# Fitting a nanobody to an archaeal TrmB domain protein

How can a binder cover a surface that mixes oily side chains with charged and polar ones? Nonpolar groups favor burial, whereas polar groups need partners to replace the water they lose. This largely helical site on an archaeal transcription regulator TrmB N-terminal domain-containing protein poses that problem for a nanobody. All structures and binding changes here come from computation, not laboratory measurement.

Target sequence: MVSMEQVENDMARELMVSMDVIKVYMLLIRKGMLNAREIADELKIDISKVNDALSNLLRDGACIEINGRYEALNPRFAVTNMYRMLCLRMNREVKRNERIDGIASILEKVYDDARR

Starting nanobody: QVQLQESGGGLVQAGGSLRLSCTASGRTFSTLGMGWFRQAPGKDREFVAAIDWDGHSADNAGSVKGRFTISRDNAKNTVYLQMNSLKPEDTAVYYCAAVENFVAPRAEFYDYWGQGTQVTVSS

Computed backbone of the complex, before any changes:
Amino acid sequence: MVSMEQVENDMARELMVSMDVIKVYMLLIRKGMLNAREIADELKIDISKVNDALSNLLRDGACIEINGRYEALNPRFAVTNMYRMLCLRMNREVKRNERIDGIASILEKVYDDARR
Amino acid sequence: QVQLQESGGGLVQAGGSLRLSCTASGRTFSTLGMGWFRQAPGKDREFVAAIDWDGHSADNAGSVKGRFTISRDNAKNTVYLQMNSLKPEDTAVYYCAAVENFVAPRAEFYDYWGQGTQVTVSS
């Protein structure tokens, strides 16, 4: 059985992003739409780090901004988008990756449960 | 610039099936995330299904899961929506949509839209 901490660490490693990016994304899939200050307050990190993480997530198509608030995309799409953007930046062929697919599936359940 | 053209709409009895097609031109199809949306009279446009550029990730709105299947044929620059077990509440104009390098179950994410094709399901 794989812990959520392990999944988050694997996600950061496989997508080559900071844990701040992962923490912001995970908060958004659990809590829904939030603004940057709400995110900073919840995670207890500097708003500058939150803005950097949001910039990465927006760039990679993992979240969207609506009127100063941010909403995570479903992990089935968000994790896939982040991986594809990484492959493009690294000039790698975009191929199916079982580890990425597994992460997306686990996080989709968290996302779906939060929207219940 | 991407131009999208839907086809395959029409009148069908409840319980029947239809296959919608959407052909893209103007840019490399294999970089496009594709989606289907629909709008019934007097209602907001709603998400139906979306598929990433190589078909590995696809999802459907809960109201059509198990009945509708999105697929794509990149050699023909075409995305499909197979609609089975149709119900009168599926009656709507169906729109094809596209966006570069992303895919989402939300209309505001898509940059390119087709003109729509009418699907009418009679009881």

Nanobody numbering is sequential, and its binding loops are CDR1, CDR2 and CDR3. Each round mutates one nanobody residue in the reference, the best design so far.

## Round 1: Ala104Leu

Ala104, in CDR3, grazes the target's Leu73 and Phe77. Leucine here ranks worse. The variant has no reliable modelled placement, so the contacts cannot say why.

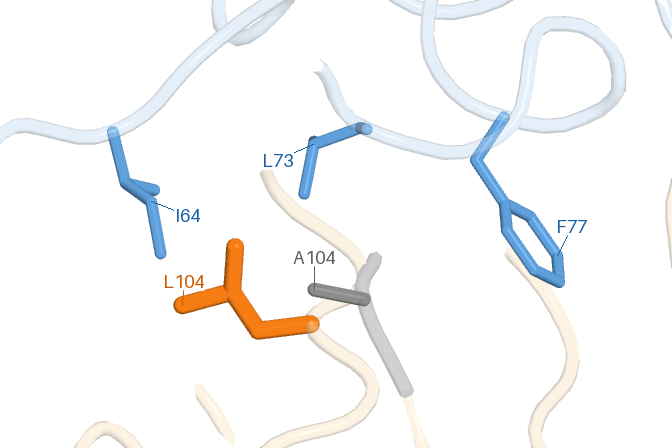
Ala104Leu near target Ile64, Leu73 and Phe77, with the old side chain gray, the new one orange and target residues blue. Dashes in these pictures mark polar contacts in a single prediction; the description keeps to bonds found in a majority of the models.

## Round 2: Ala104Gln

The same alanine, at the edge of target Leu73 and Phe77, becomes glutamine. The mutation is predicted to be neutral and is not kept. Gln104 rests against Leu73, suggesting that leucine's difficulty lies in its branching or chemistry rather than size alone.

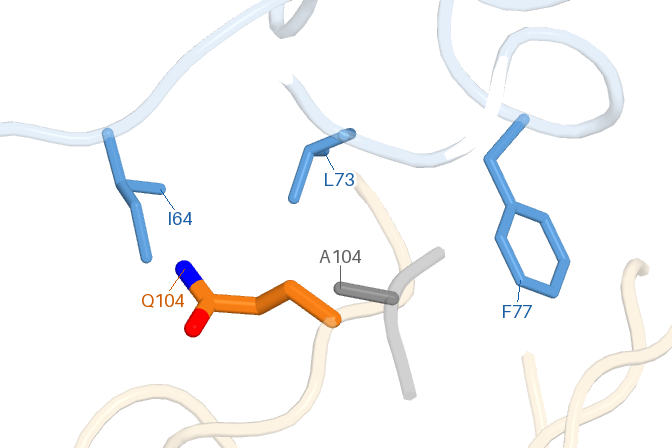
Ala104Gln with target Ile64, Leu73 and Phe77.

## Round 3: Asn101Trp

Asn101 of CDR3 lightly brushes target Asn81, Met85 and Leu88. With tryptophan, predicted affinity falls. No dependable binding arrangement emerges; the large ring may crowd the loop, but that is conjecture.

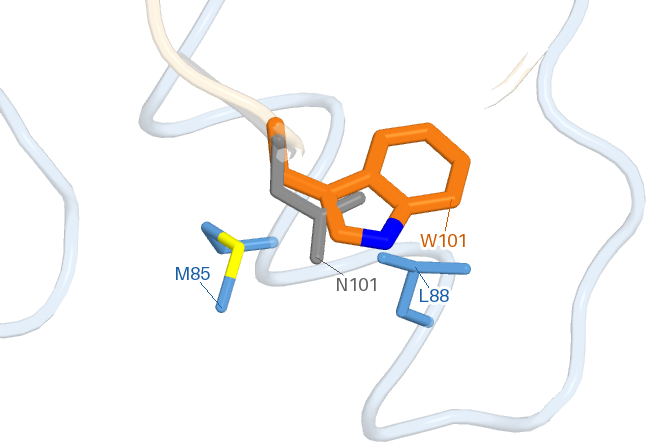
Asn101Trp, overlaid on the earlier design's pose, with target Met85 and Leu88.

## Round 4: Val99Ala

Val99, in CDR3, has no lasting contact with the target. The alanine variant is predicted to bind more tightly and becomes the reference. Ala99 also stays clear of the target, but the backbone of nanobody Thr31 gains a hydrogen bond to target Arg84. The smaller side chain may let the loops settle differently.

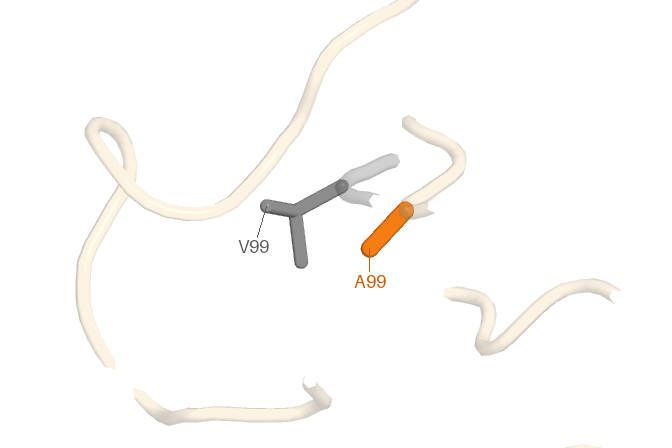
Val99Ala, with no target residue close enough to draw.

## Round 5: His56Gly

His56 of CDR2 lies against target Arg96. Replacing it with glycine leaves predicted affinity about the same, and the reference stands. Gly56 hardly reaches Arg96, so the ring's contact appears dispensable.

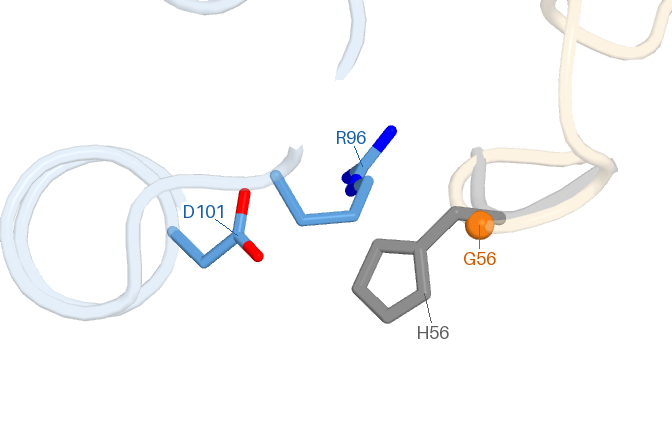
His56Gly with target Arg96 and Asp101.

## Round 6: Leu32Tyr

Leu32, in CDR1, makes no consistent target contact. Tyrosine is predicted to be neutral and is not adopted. It finds no partner on the target either, and a new hydrogen bond from nanobody Asp59 to target Asn74 brings no evident advantage.

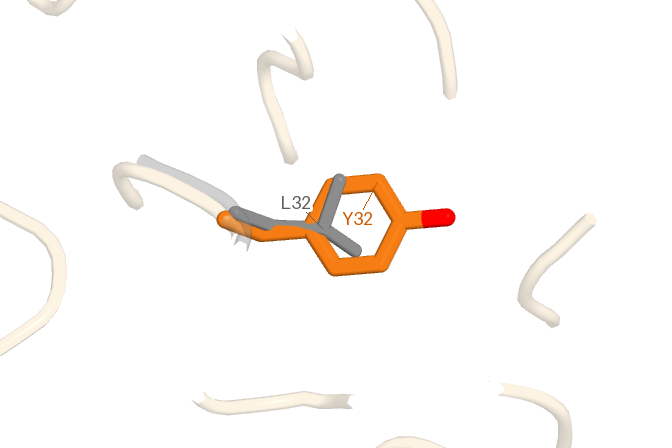
Leu32Tyr, with no target residue near enough to show.

## Round 7: Gly33Ala

Gly33, also in CDR1, has no stable target contact. Adding a methyl group raises predicted affinity greatly, and Ala33 joins Ala99 in the reference.

Ala33 itself remains off the target. Elsewhere, nanobody Phe47 now meets target Phe77, Asp52 packs against target Thr80, and Ser57 gains a hydrogen bond to Thr80. Trp53 leaves target Val94, and Phe102 leaves target Arg59. Alanine restricts the backbone more than glycine does, so it may steady the neighboring loops.

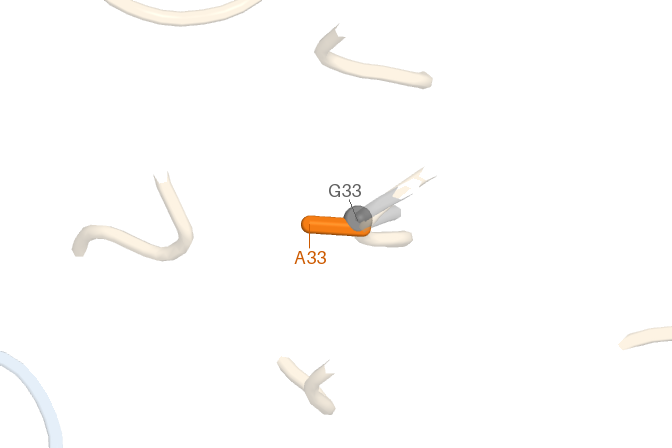
Gly33Ala, with no target residue within drawing range.

## Round 8: Asp59Tyr

Asp59 of CDR2 hydrogen-bonds to target Asn74 and touches Phe77, but sits near the like charge of Glu108. Tyrosine is predicted to be deleterious.

Tyr59 packs against Arg76 and Phe77 and hydrogen-bonds to Thr80 and the Arg76 backbone. However, the Asn74 bond disappears, and nanobody Ala50, Asp52 and Ser57 lose their packing on Phe77, Thr80 and Arg76, respectively. The ring seems to win its contacts at its neighbors' expense.

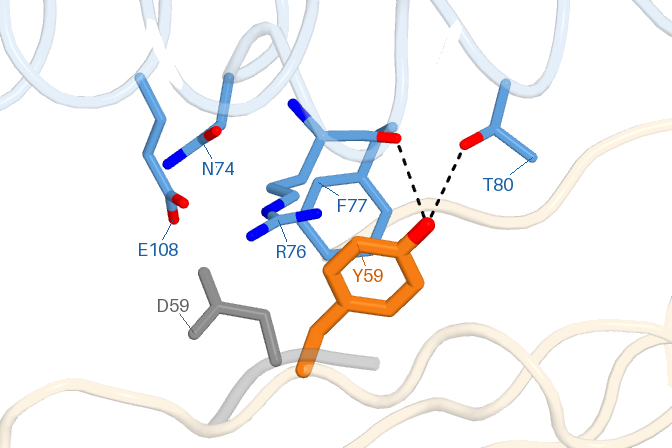
Asp59Tyr with target Asn74, Arg76, Phe77, Thr80 and Glu108.

## Round 9: His56Asp

His56, resting on target Arg96, now becomes aspartate. This variant ranks worse. Asp56 only skims Arg96, forming no salt bridge, and nanobody Asp52 loses target Thr80. Since glycine is tolerated, the cost probably comes from adding a charge near nanobody Asp52 and Asp54 rather than from losing histidine.

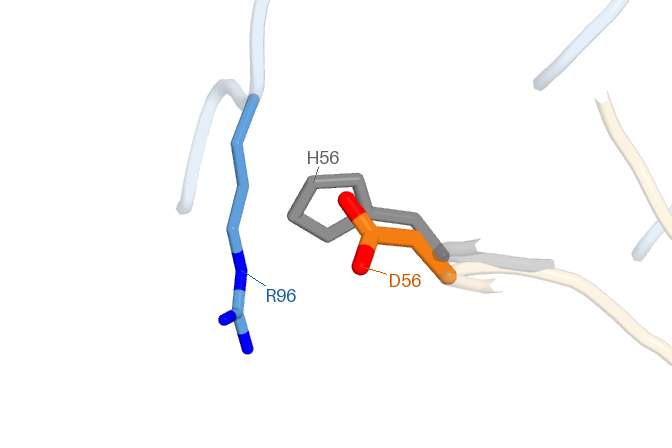
His56Asp with target Arg96.

## Round 10: Phe102Gln

Phe102 of CDR3 spans target Asp60, Gly61, Asn81 and Met85. With glutamine, the nanobody is predicted to bind much more weakly.

Gln102 retains Asn81 and hydrogen-bonds to the target's Arg59 backbone, but nanobody packing on Phe77 and Thr80 thins. New salt bridges from nanobody Asp52 and Asp54 to target Arg96 do not compensate. The broad ring likely braces the complex as a flexible amide cannot.

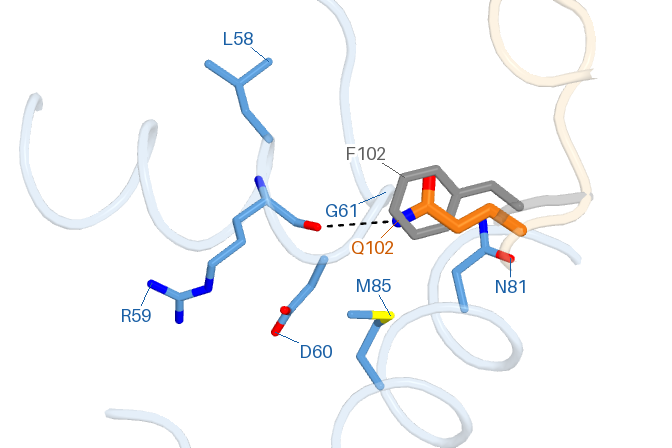
Phe102Gln with target Leu58, Arg59, Asp60, Gly61, Asn81 and Met85.

## Round 11: Asp52Lys

Asp52, in CDR2, sits against target Thr80. Predicted affinity falls sharply with lysine. Lys52 still touches Thr80, but nanobody Ser57 loses both Thr80 and Arg76, while Asp59 forms a salt bridge with Arg76. A long, positive side chain may unsettle CDR2 on this arginine-rich surface.

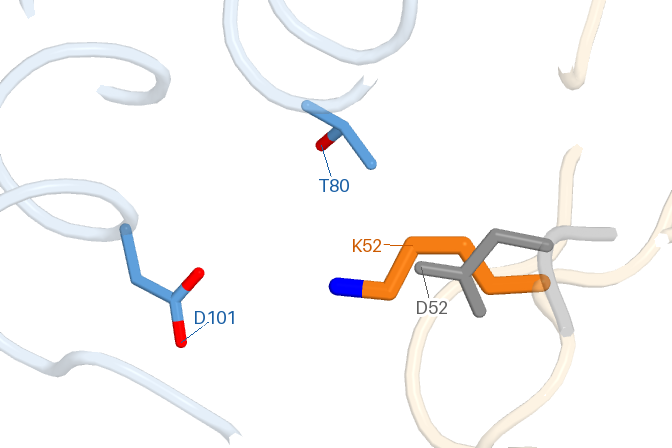
Asp52Lys with target Thr80 and Asp101.

## Round 12: Ala50Tyr

Ala50 of CDR2 contacts target Phe77. The tyrosine variant ranks far worse. Tyr50 still meets Phe77 and the Asp59 salt bridge to target Arg76 reappears, but nanobody Asp52 loses Thr80, and Ser57 loses Arg76 and its Thr80 hydrogen bond. The added bulk probably wedges CDR2 away from the helix.

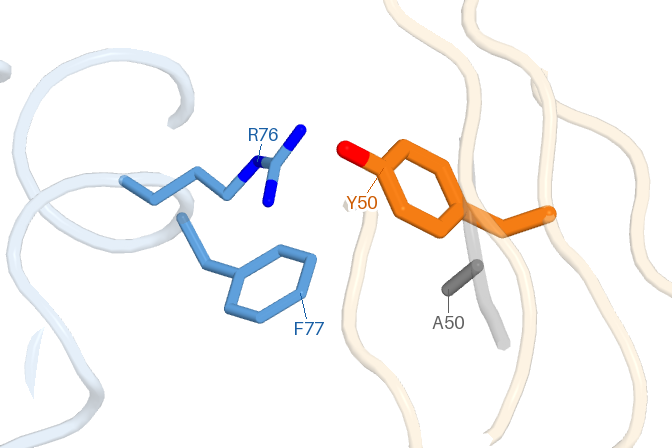
Ala50Tyr with target Arg76 and Phe77.

## Round 13: Phe109Tyr

Phe109, in CDR3, leans on target Ile64. Adding a hydroxyl group is predicted to weaken binding. Tyr109 keeps the same partner, so the contacts leave the result unexplained; partial burial of an unpaired hydroxyl is one possibility.

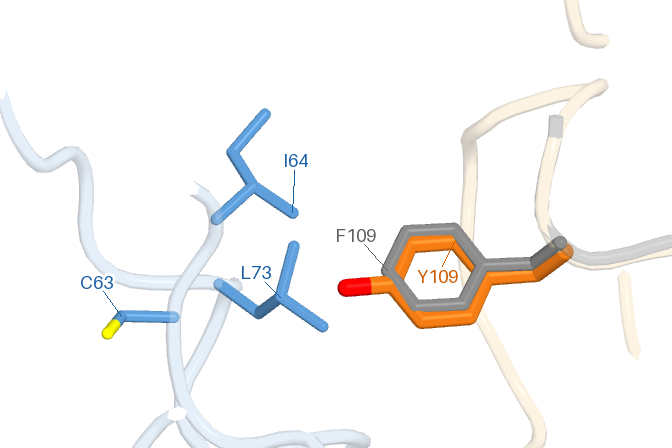
Phe109Tyr with target Cys63, Ile64 and Leu73.

## Round 14: Ser57Thr

Ser57 of CDR2 packs against target Arg76 and Thr80 and hydrogen-bonds to the latter. Threonine is predicted to be strongly deleterious.

Thr57 holds no steady target contact. Nanobody Ala50 and Asp59 lose Phe77, and Asp59 loses Asn74, although Ala58 reaches Phe77 and the Asn101 backbone bonds to target Arg84. The fit is apparently too close for an extra methyl group.

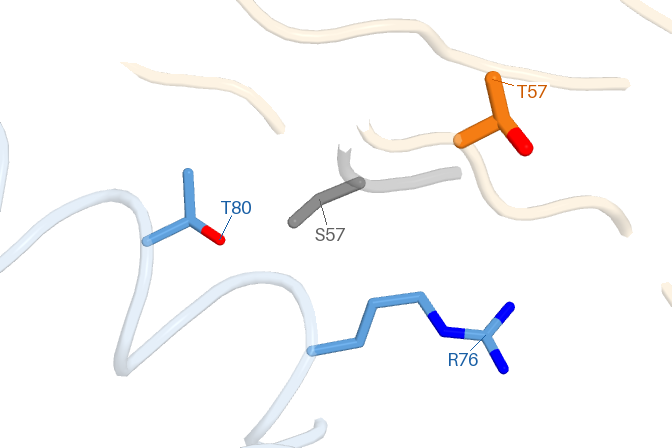
Ser57Thr with target Arg76 and Thr80.

## Round 15: Val103Lys

Val103, in CDR3, touches target Phe77 while its backbone hydrogen-bonds to Asn81. Lysine brings a large drop in predicted affinity. Both contacts survive, and nanobody Asp59 pairs with target Arg76, but Ala50 loses Phe77, and Asp52 and Trp53 lose Thr80. A long, charged chain probably fits poorly in this nonpolar center.

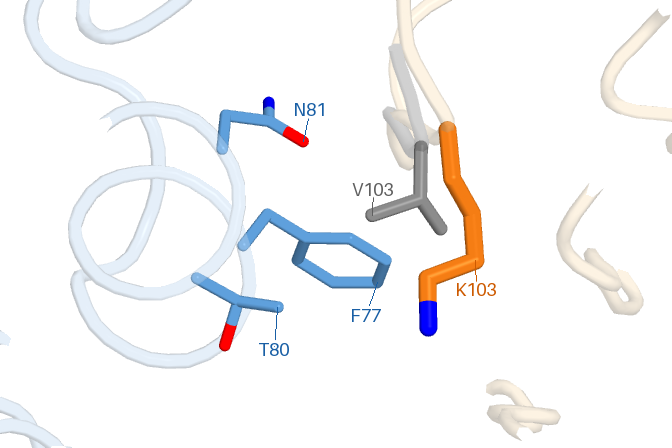
Val103Lys with target Phe77, Thr80 and Asn81.

## Round 16: Trp53Arg

Trp53 of CDR2 covers target Thr80 and Arg84. The arginine variant ranks far worse. Arg53 still touches Arg84, placing like charges together, and neither it nor nanobody Asp52 packs on Thr80. Repulsion and loss of the flat ring probably both contribute.

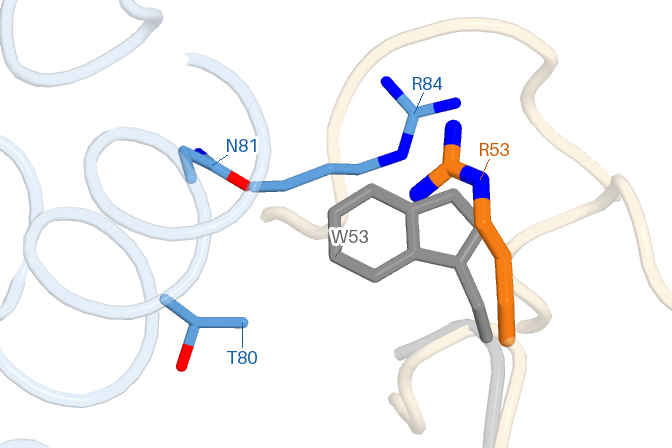
Trp53Arg with target Thr80, Asn81 and Arg84.

## The design with Gly33Ala and Val99Ala

The best design carries Gly33Ala and Val99Ala. It ranks far better than the starting nanobody, and its predicted interface is moderately confident.

Final nanobody: QVQLQESGGGLVQAGGSLRLSCTASGRTFSTLAMGWFRQAPGKDREFVAAIDWDGHSADNAGSVKGRFTISRDNAKNTVYLQMNSLKPEDTAVYYCAAAENFVAPRAEFYDYWGQGTQVTVSS

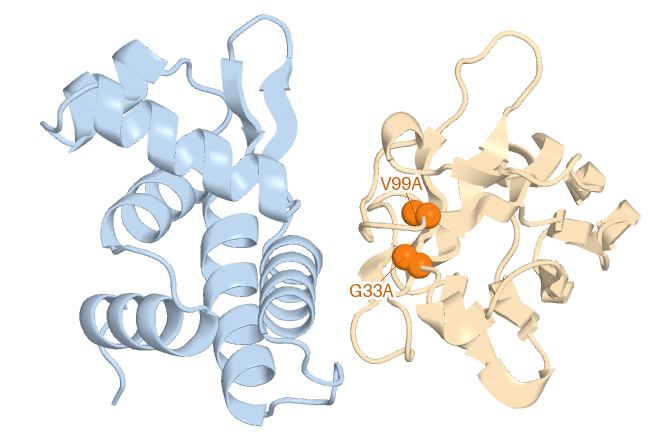
The final complex, with the target pale blue, the nanobody pale orange and side chains that differ from the start as orange spheres.

## What this target wants from a binder

The predictions favor a close fit along the target helix bearing Phe77, Thr80, Asn81 and Arg84. Nanobody Phe47, small Ala50, compact Val103 and Pro105 surround Phe77. Short polar side chains at Asp52 and Ser57 meet Thr80, and Asp59 bonds to target Asn74. Aromatic rings cover the flanks: Trp53 on target Arg84, Phe102 between Asp60 and Met85, and Phe109 on Ile64. Behind this surface, alanine is favored at nanobody positions 33 and 99, apparently by shaping the loops.

The predictions disfavor added bulk at nanobody positions 50, 57, 59 and 101, positive charge at 52, 53 and 103, and more polar replacements for Phe102 or Phe109. Positions 56 and 104 allow some change, though not aspartate and leucine, respectively. Above all, they favor preserving the fit around target Phe77 and Thr80, since no new salt bridge here makes up for disturbing it.